# Mutating a minibinder against a bacterial Hpt domain-containing protein

The binder covers a mostly helical surface of a bacterial Hpt domain-containing protein. A loop carrying a phenylalanine and acidic residues runs into a hydrophobic stretch of helix, and nearby lies a glycine-rich helical segment with little side-chain bulk. The 73-residue minibinder meets this surface with its second and third helices.

Target sequence: MLNDQQGTQIMAPIFSDFLDEPGMPKIINMFLDEIPKRIAALELFFNEDNKDEFCKMIHQLKGAGGGYGFPMITRMASGIEKKFRVPKKEWKHEVQKNLEDFISTLHRIHAGKDISEDT

Starting binder: MLKNVSPEKLEKVEKIMKEAKRFLKEAKKSPEKEEEIRKVQIKLAKELYKVLKDEKDLIFYMDYLFSEVFADL

Here is the predicted structure of the unmutated complex.
Amino acid sequence: MLNDQQGTQIMAPIFSDFLDEPGMPKIINMFLDEIPKRIAALELFFNEDNKDEFCKMIHQLKGAGGGYGFPMITRMASGIEKKFRVPKKEWKHEVQKNLEDFISTLHRIHAGKDISEDT
Amino acid sequence: MLKNVSPEKLEKVEKIMKEAKRFLKEAKKSPEKEEEIRKVQIKLAKELYKVLKDEKDLIFYMDYLFSEVFADL
Repeated sequence: MLNDQQGTQIMAPIFSDFLDEPGMPKIINMFLDEIPKRIAALELFFNEDNKDEFCKMIHQLKGAGGGYGFPMITRMASGIEKKFRVPKKEWKHEVQKNLEDFISTLHRIHAGKDISEDT
Repeated sequence: MLKNVSPEKLEKVEKIMKEAKRFLKEAKKSPEKEEEIRKVQIKLAKELYKVLKDEKDLIFYMDYLFSEVFADL
């Protein structure tokens, strides 16, 4: 659990289940480096009512949970995917809270990179 | 999604994807074998990284390929 003075910071970073596997830390770090861009893309697609690109990114992140060892990404992305069944004009209201929680989790995962680099 | 990948790399990716899809079918039969599933996910991630490490936007190619297999586990 991190000691952090910012009120909006993640309480605990989230680490990959695969960090102890030889060869995986560099692959995981590549994914972690892209997390801010992924968050920005999700927010852009959401704000521009671009459901098709939003769904593609969610599905890609769902698979990334297995590939990079973050099962909570897969679980949360699956929850968002279940919300895509609503009519198009309602989809943003249906996923907004789930998206906020998902982005918060992605920030926690990104914060884990900074701690790993200290070791 | 893979149109910017050389034919040689695309053939390697297709072989990895075929192996991964066979594995997915076996994993769904025995989902309680979590450690074995994790080992195969790690192996496939490393194999895909090796093929695609020189590609522009490598991460998005890997995530797309993972979405074809791992998203359905």

All structures here are predicted, and every outcome is computed from them rather than measured. Each mutant is compared with the parent, the best design so far. Mutations always refer to the binder.

## K46→A

The K46→A mutant is predicted to bind worse than the starting design. In helix 2, the lysine hydrogen-bonds to the backbone of target P22 and lies against G23 and M24. Alanine has neither the reach nor the donor group, and only grazes target I27. Binder A71 also loses its backbone hydrogen bond to target K62.

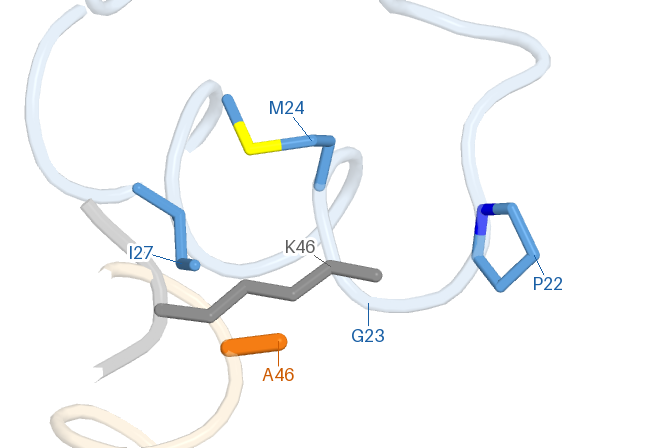
K46→A near target P22, G23, M24 and I27, with the old side chain gray, the new one orange and target residues blue. Each close-up shows one of several predicted models, with close polar atoms joined by dashes; only those that persist from model to model count as bonds in the text.

## I59→W

With I59→W, predicted affinity is far lower. The helix 3 isoleucine rests on target M30 and E34, and tryptophan adds target F31. However, binder F70 loses contact with target G63 and G66, and binder I42 with target E21. The large ring may be pushing the binder out of position.

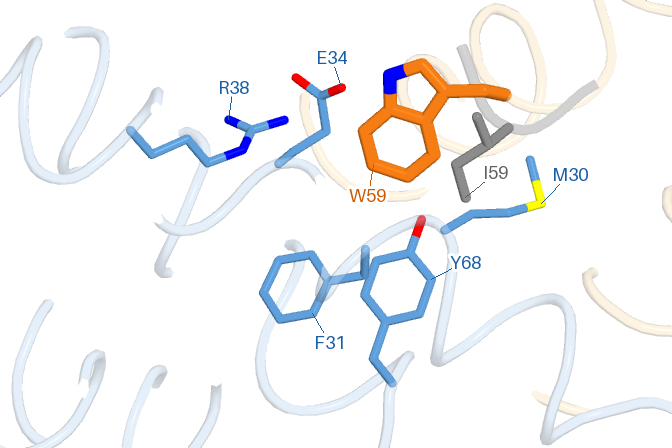
I59→W beside target M30, F31, E34, R38 and Y68, with the old binder overlaid on the new pose.

## K46→R

K46→R makes the design less likely to bind, by the model. Arginine keeps the positive charge and the hydrogen bond to target P22, but leans on that proline instead of G23 and M24. Lysine's advantage seems to lie in supplying the bond and that packing together.

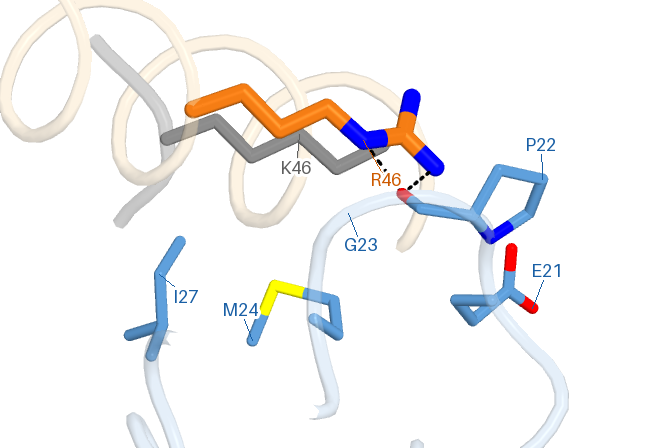
K46→R with target E21, P22, G23, M24 and I27.

## D63→N

The D63→N mutant is predicted to bind far worse. The helix 3 aspartate forms a salt bridge with target R38, whereas asparagine only brushes target R38, A64 and Y68. Binder F70 also comes away from target G63 and G66. Because the side chains are similar in size, the lost charge is the likely cause.

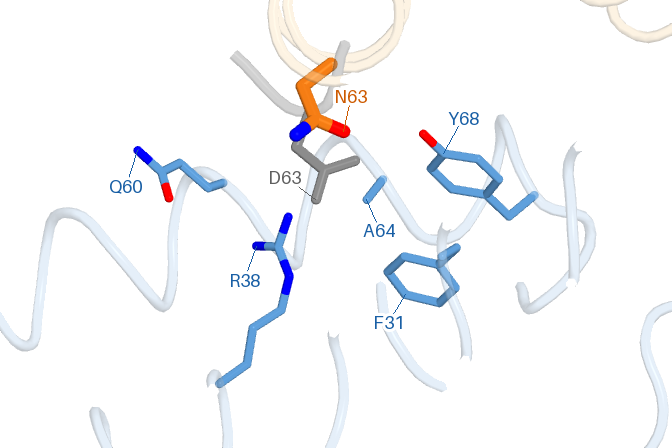
D63→N among target F31, R38, Q60, A64 and Y68.

## R38→K

Predicted affinity is higher with R38→K, and this mutant becomes the parent. Either side chain at this helix 2 position rests on target F18, so the local contacts do not explain the gain. The visible difference is in helix 3, where binder S67 now hydrogen-bonds to the backbone of target H59 and Q60, perhaps through a small shift in pose.

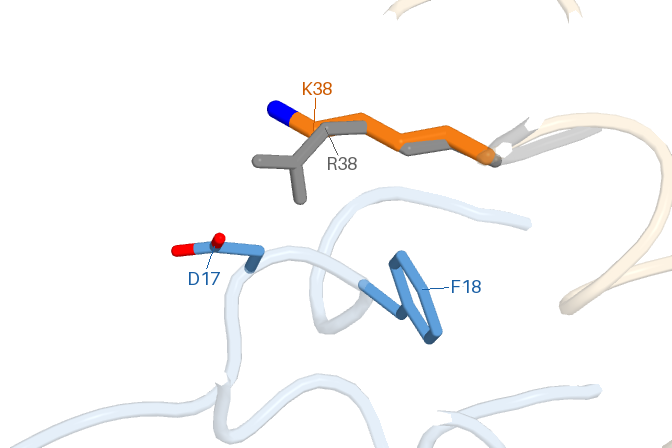
Binder R38→K next to target D17 and F18.

## M62→L

M62→L is predicted to bind worse. Both residues make only glancing contact from helix 3 with target I27, M30 and Y68. Elsewhere, binder Q41 leaves target F18, binder A45 leaves target M24, and binder S67 loses its bond to target H59. Branched leucine may fit less easily here than flexible methionine.

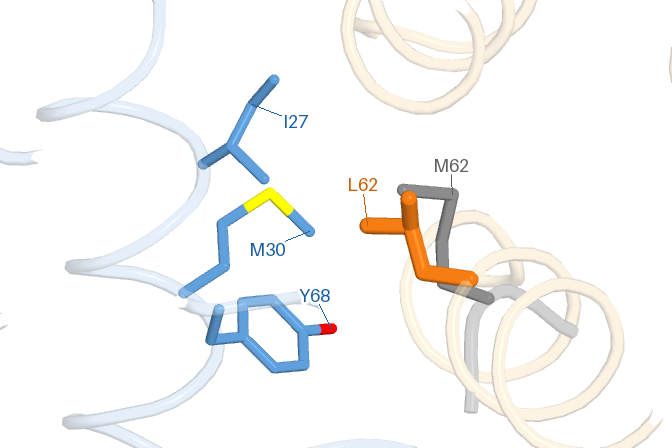
M62→L facing target I27, M30 and Y68.

## A45→W + L58→V + F70→T

The combination A45→W + L58→V + F70→T is far less likely to bind, by the model. In the parent, these positions cover target M24, M30 and the glycines G63, G66 and G67, respectively. The mutant cannot be placed reliably on the target. Crowding at 45 and lost hydrophobic surface at 58 and 70 are plausible, but cannot be separated.

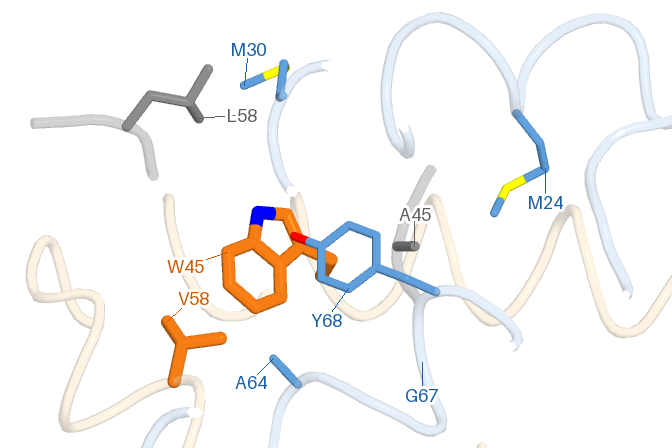
A45→W and L58→V with target M24, M30, A64, G67 and Y68.

## F70→L

F70→L is predicted to bind better and is carried forward. The helix 3 phenylalanine lies across target G63, G66 and G67, while leucine covers only G63 and G66. Binder S67 also loses its hydrogen bonds, so added contacts do not account for the result. Glycines leave the helix backbone exposed, and a smaller hydrophobic group may settle against it more easily.

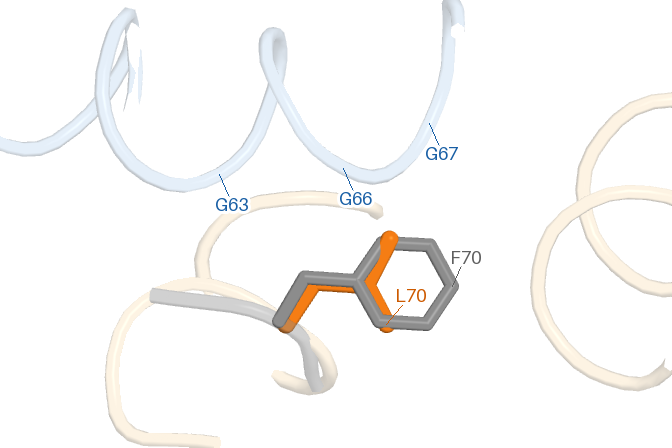
F70→L over target G63, G66 and G67.

## A71→G

A71→G lowers predicted affinity. Glycine keeps the backbone hydrogen bond to target K62 but lacks the methyl group that touches target H59 and K62. The salt bridge from neighbouring binder D72 to target K62 also disappears. Alanine probably both fills a small space and steadies the end of helix 3.

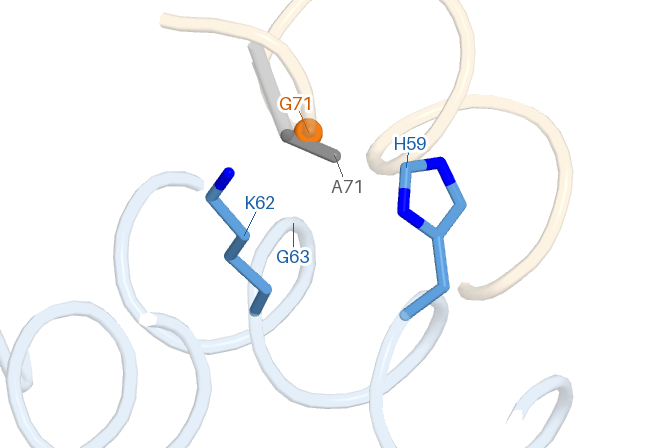
A71→G beside target H59, K62 and G63.

## Q41→Y

The Q41→Y mutant is less likely to bind, by the model. From helix 2, tyrosine touches target F18 and G66 just as glutamine does, so the ring finds no new partner. The salt bridge between binder D72 and target K62 is lost, which may reflect a pose disturbed by the extra bulk.

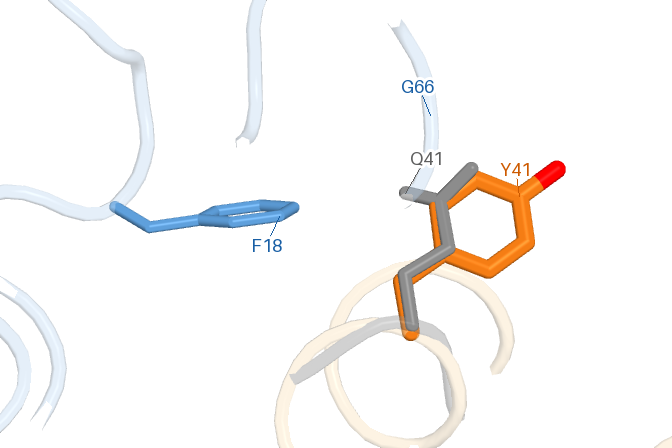
Q41→Y between target F18 and G66.

## I42→L + L70→F + D72→A

Together, I42→L + L70→F + D72→A give far lower predicted affinity. L42 keeps isoleucine's contacts with target F18, E21 and M24. F70 covers target G66 and G67 but leaves G63, as does binder F66. In the binder's tail, A72 removes a possible repulsion with target E81 but also the salt bridge to target K62.

A new salt bridge from binder K38 to target E21 does not compensate. Phenylalanine at 70 has already fared worse than leucine, though its share of this loss is unknown.

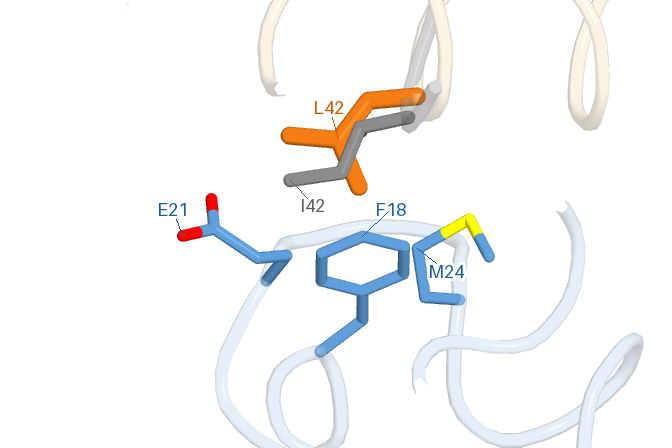
I42→L against target F18, E21 and M24.

## F60→D

F60→D leaves predicted affinity about the same, and the parent is kept. The helix 3 phenylalanine has no persistent target contact, while aspartate forms a salt bridge with target R38. Binder D63 already pairs with that arginine, so another acid may add too little to repay the cost of shedding water.

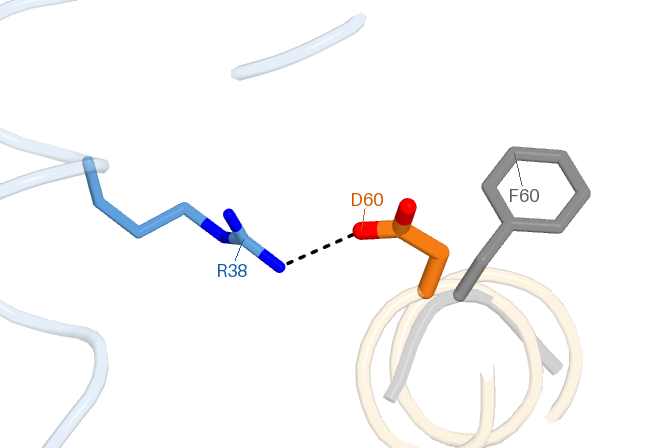
F60→D near target R38.

## K38→E + Y49→R + D63→L

The K38→E + Y49→R + D63→L mutant is predicted to bind far worse, and the model finds no dependable pose. The mutations put an acid near the target's acidic loop, replace the helix 2 tyrosine covering target K26, I27 and M30 with a positive charge, and remove the partner of target R38. The last change echoes D63→N, but any of them could contribute.

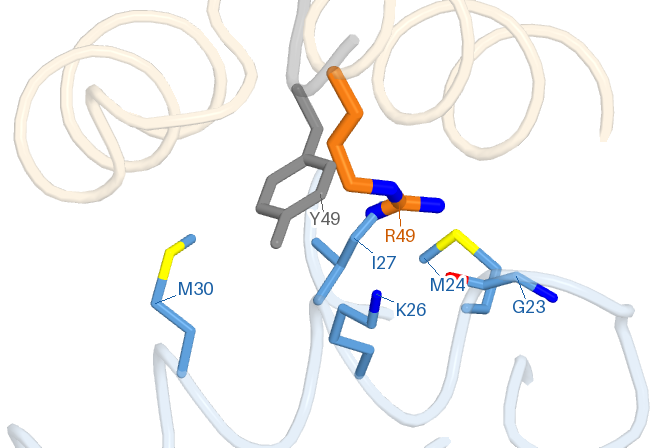
Y49→R with target G23, M24, K26, I27 and M30, the mutant overlaid on the parent's pose.

## K38→R

K38→R is predicted to bind about as well as the parent, so lysine stays. Arginine keeps the contact with target F18, hydrogen-bonds to the backbone of D17 and forms salt bridges with D20 and E21. Such interactions may be worth little when exposed to water. Lysine's earlier advantage, seen with F70 present, does not recur with L70.

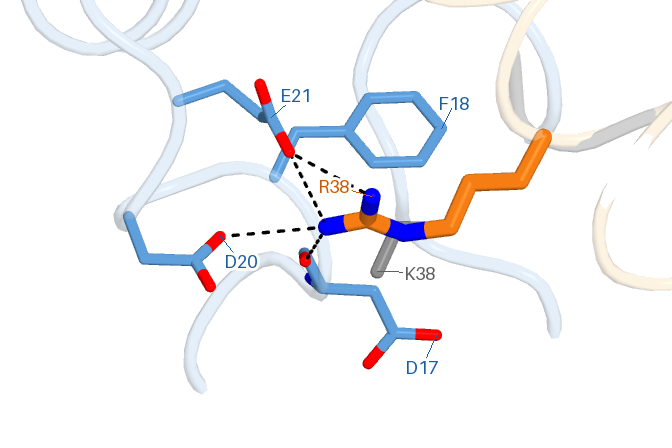
Binder K38→R with target D17, F18, D20 and E21.

## K38→R + I59→G + S67→G

K38→R + I59→G + S67→G is more likely to bind, by the model, and becomes the parent with all three mutations. Binder R38 again engages target D17, F18 and E21. G59 gives up isoleucine's packing on target M30 and E34, only skimming target M30 and R38. Where serine lightly touched target H59, Q60 and G63, binder G67 makes a backbone hydrogen bond to H59.

Since K38→R alone changes little, the gain probably involves one or both glycines, which may let helix 3 sit closer. Neither is tested alone.

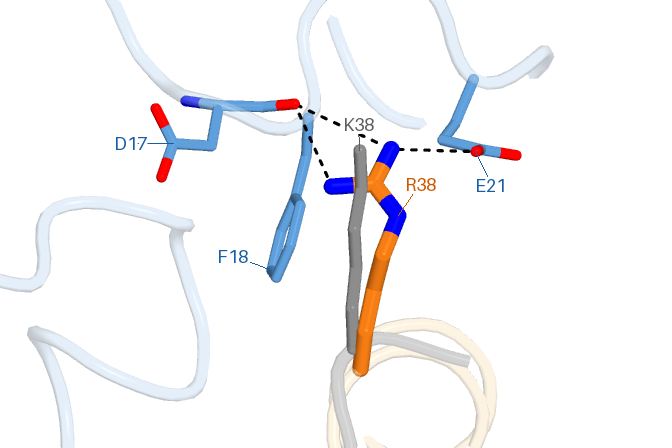
Binder K38→R beside target D17, F18 and E21.

## R38→I + K46→L + L70→N

Predicted affinity is far lower for R38→I + K46→L + L70→N. I38 still touches target F18 but cannot bond to D17 or E21. L46 covers target G23 and M24 without the hydrogen bond to P22. N70 bonds to the backbone of target G63 but leaves G66. Binder G67 and D72 also lose their polar links to target H59 and K62. No single mutation can be blamed.

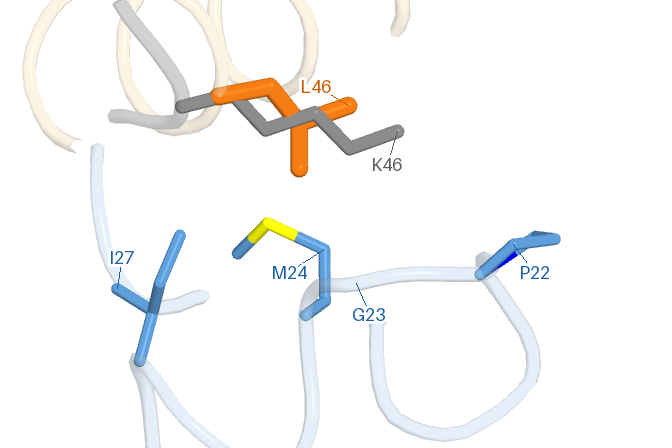
K46→L with target P22, G23, M24 and I27.

## Q41→F + Y49→V + L70→Y

Q41→F + Y49→V + L70→Y is far less likely to bind, by the model. F41 loses steady contact with the target, and the shorter V49 keeps target I27 but not K26 or M30. Y70 still covers target G63 and G66, yet binder G67 and A71 lose their backbone hydrogen bonds. The result fits the earlier trouble with rings at 41 and 70, without isolating a cause.

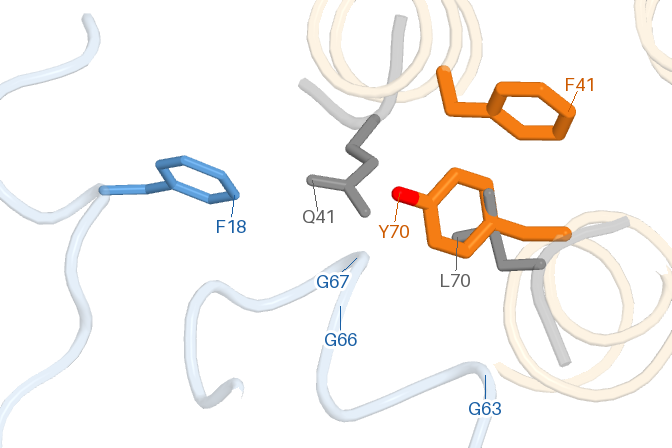
L70→Y and Q41→F around target F18, G63, G66 and G67.

## G67→Q

The G67→Q mutant is predicted to bind worse. Glutamine lies against target H59 and Q60, but the backbone hydrogen bond to H59 is gone. A long side chain here probably holds helix 3 away from the target.

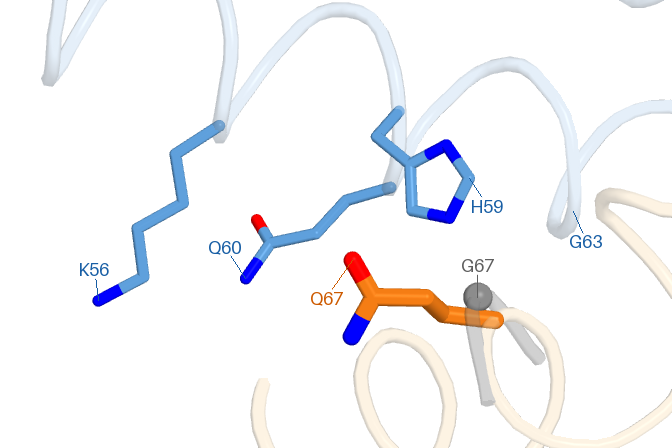
Binder G67→Q with target K56, H59, Q60 and G63.

## I42→V

With I42→V, predicted affinity is essentially unchanged, and the parent stays. Valine meets the same target residues from helix 2, namely F18, E21 and M24, suggesting that isoleucine's extra carbon contributes little.

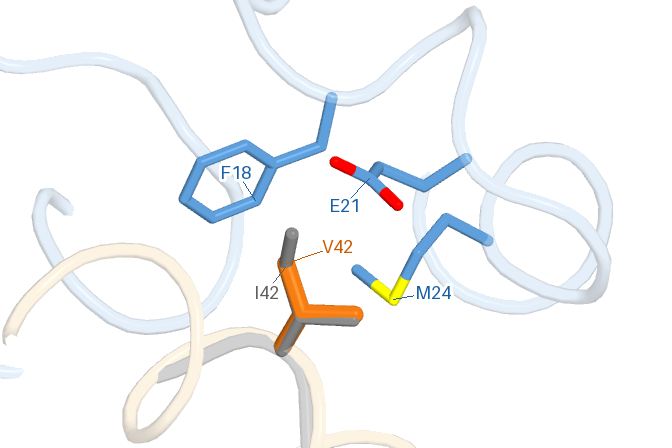
I42→V against target F18, E21 and M24.

## What the predictions favor

The best design overall is the K38→R + I59→G + S67→G mutant, which also carries F70→L. Position 38 is back to arginine, so the net change is I59→G + S67→G + F70→L. It is predicted to bind far better than the start, with a confidently modelled interface.

Final binder: MLKNVSPEKLEKVEKIMKEAKRFLKEAKKSPEKEEEIRKVQIKLAKELYKVLKDEKDLGFYMDYLFGEVLADL

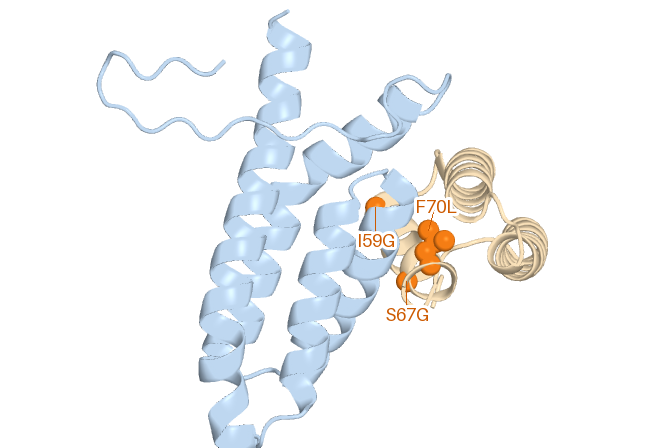
The final complex, with the target pale blue, the binder pale orange and side chains that differ from the start as orange spheres.

On helix 2, the predictions favor lysine at 46, which both bonds to target P22 and packs against G23 and M24. Position 42 takes isoleucine or valine, and 38 takes lysine or arginine beside the acidic loop. Glutamine is preferred to tyrosine at 41. Binder A45, Y49 and L58 cover the hydrophobic stretch from target M24 to M30, although none is varied alone.

On helix 3, they favor aspartate at 63 opposite target R38, and methionine over leucine at 62. The target's glycine-rich segment is covered by binder F66, which is never varied, and by leucine in preference to phenylalanine at 70. Small residues suit the surroundings: glycine at 59 and 67 as a pair, and alanine at 71, with binder D72 reaching target K62.

The changes to avoid are neutralizing binder D63, replacing K46, stripping the methyl group from A71, and adding bulk at 41, 59 or 67. In these models, a close fit appears to matter more than extra contacts or additional salt bridges.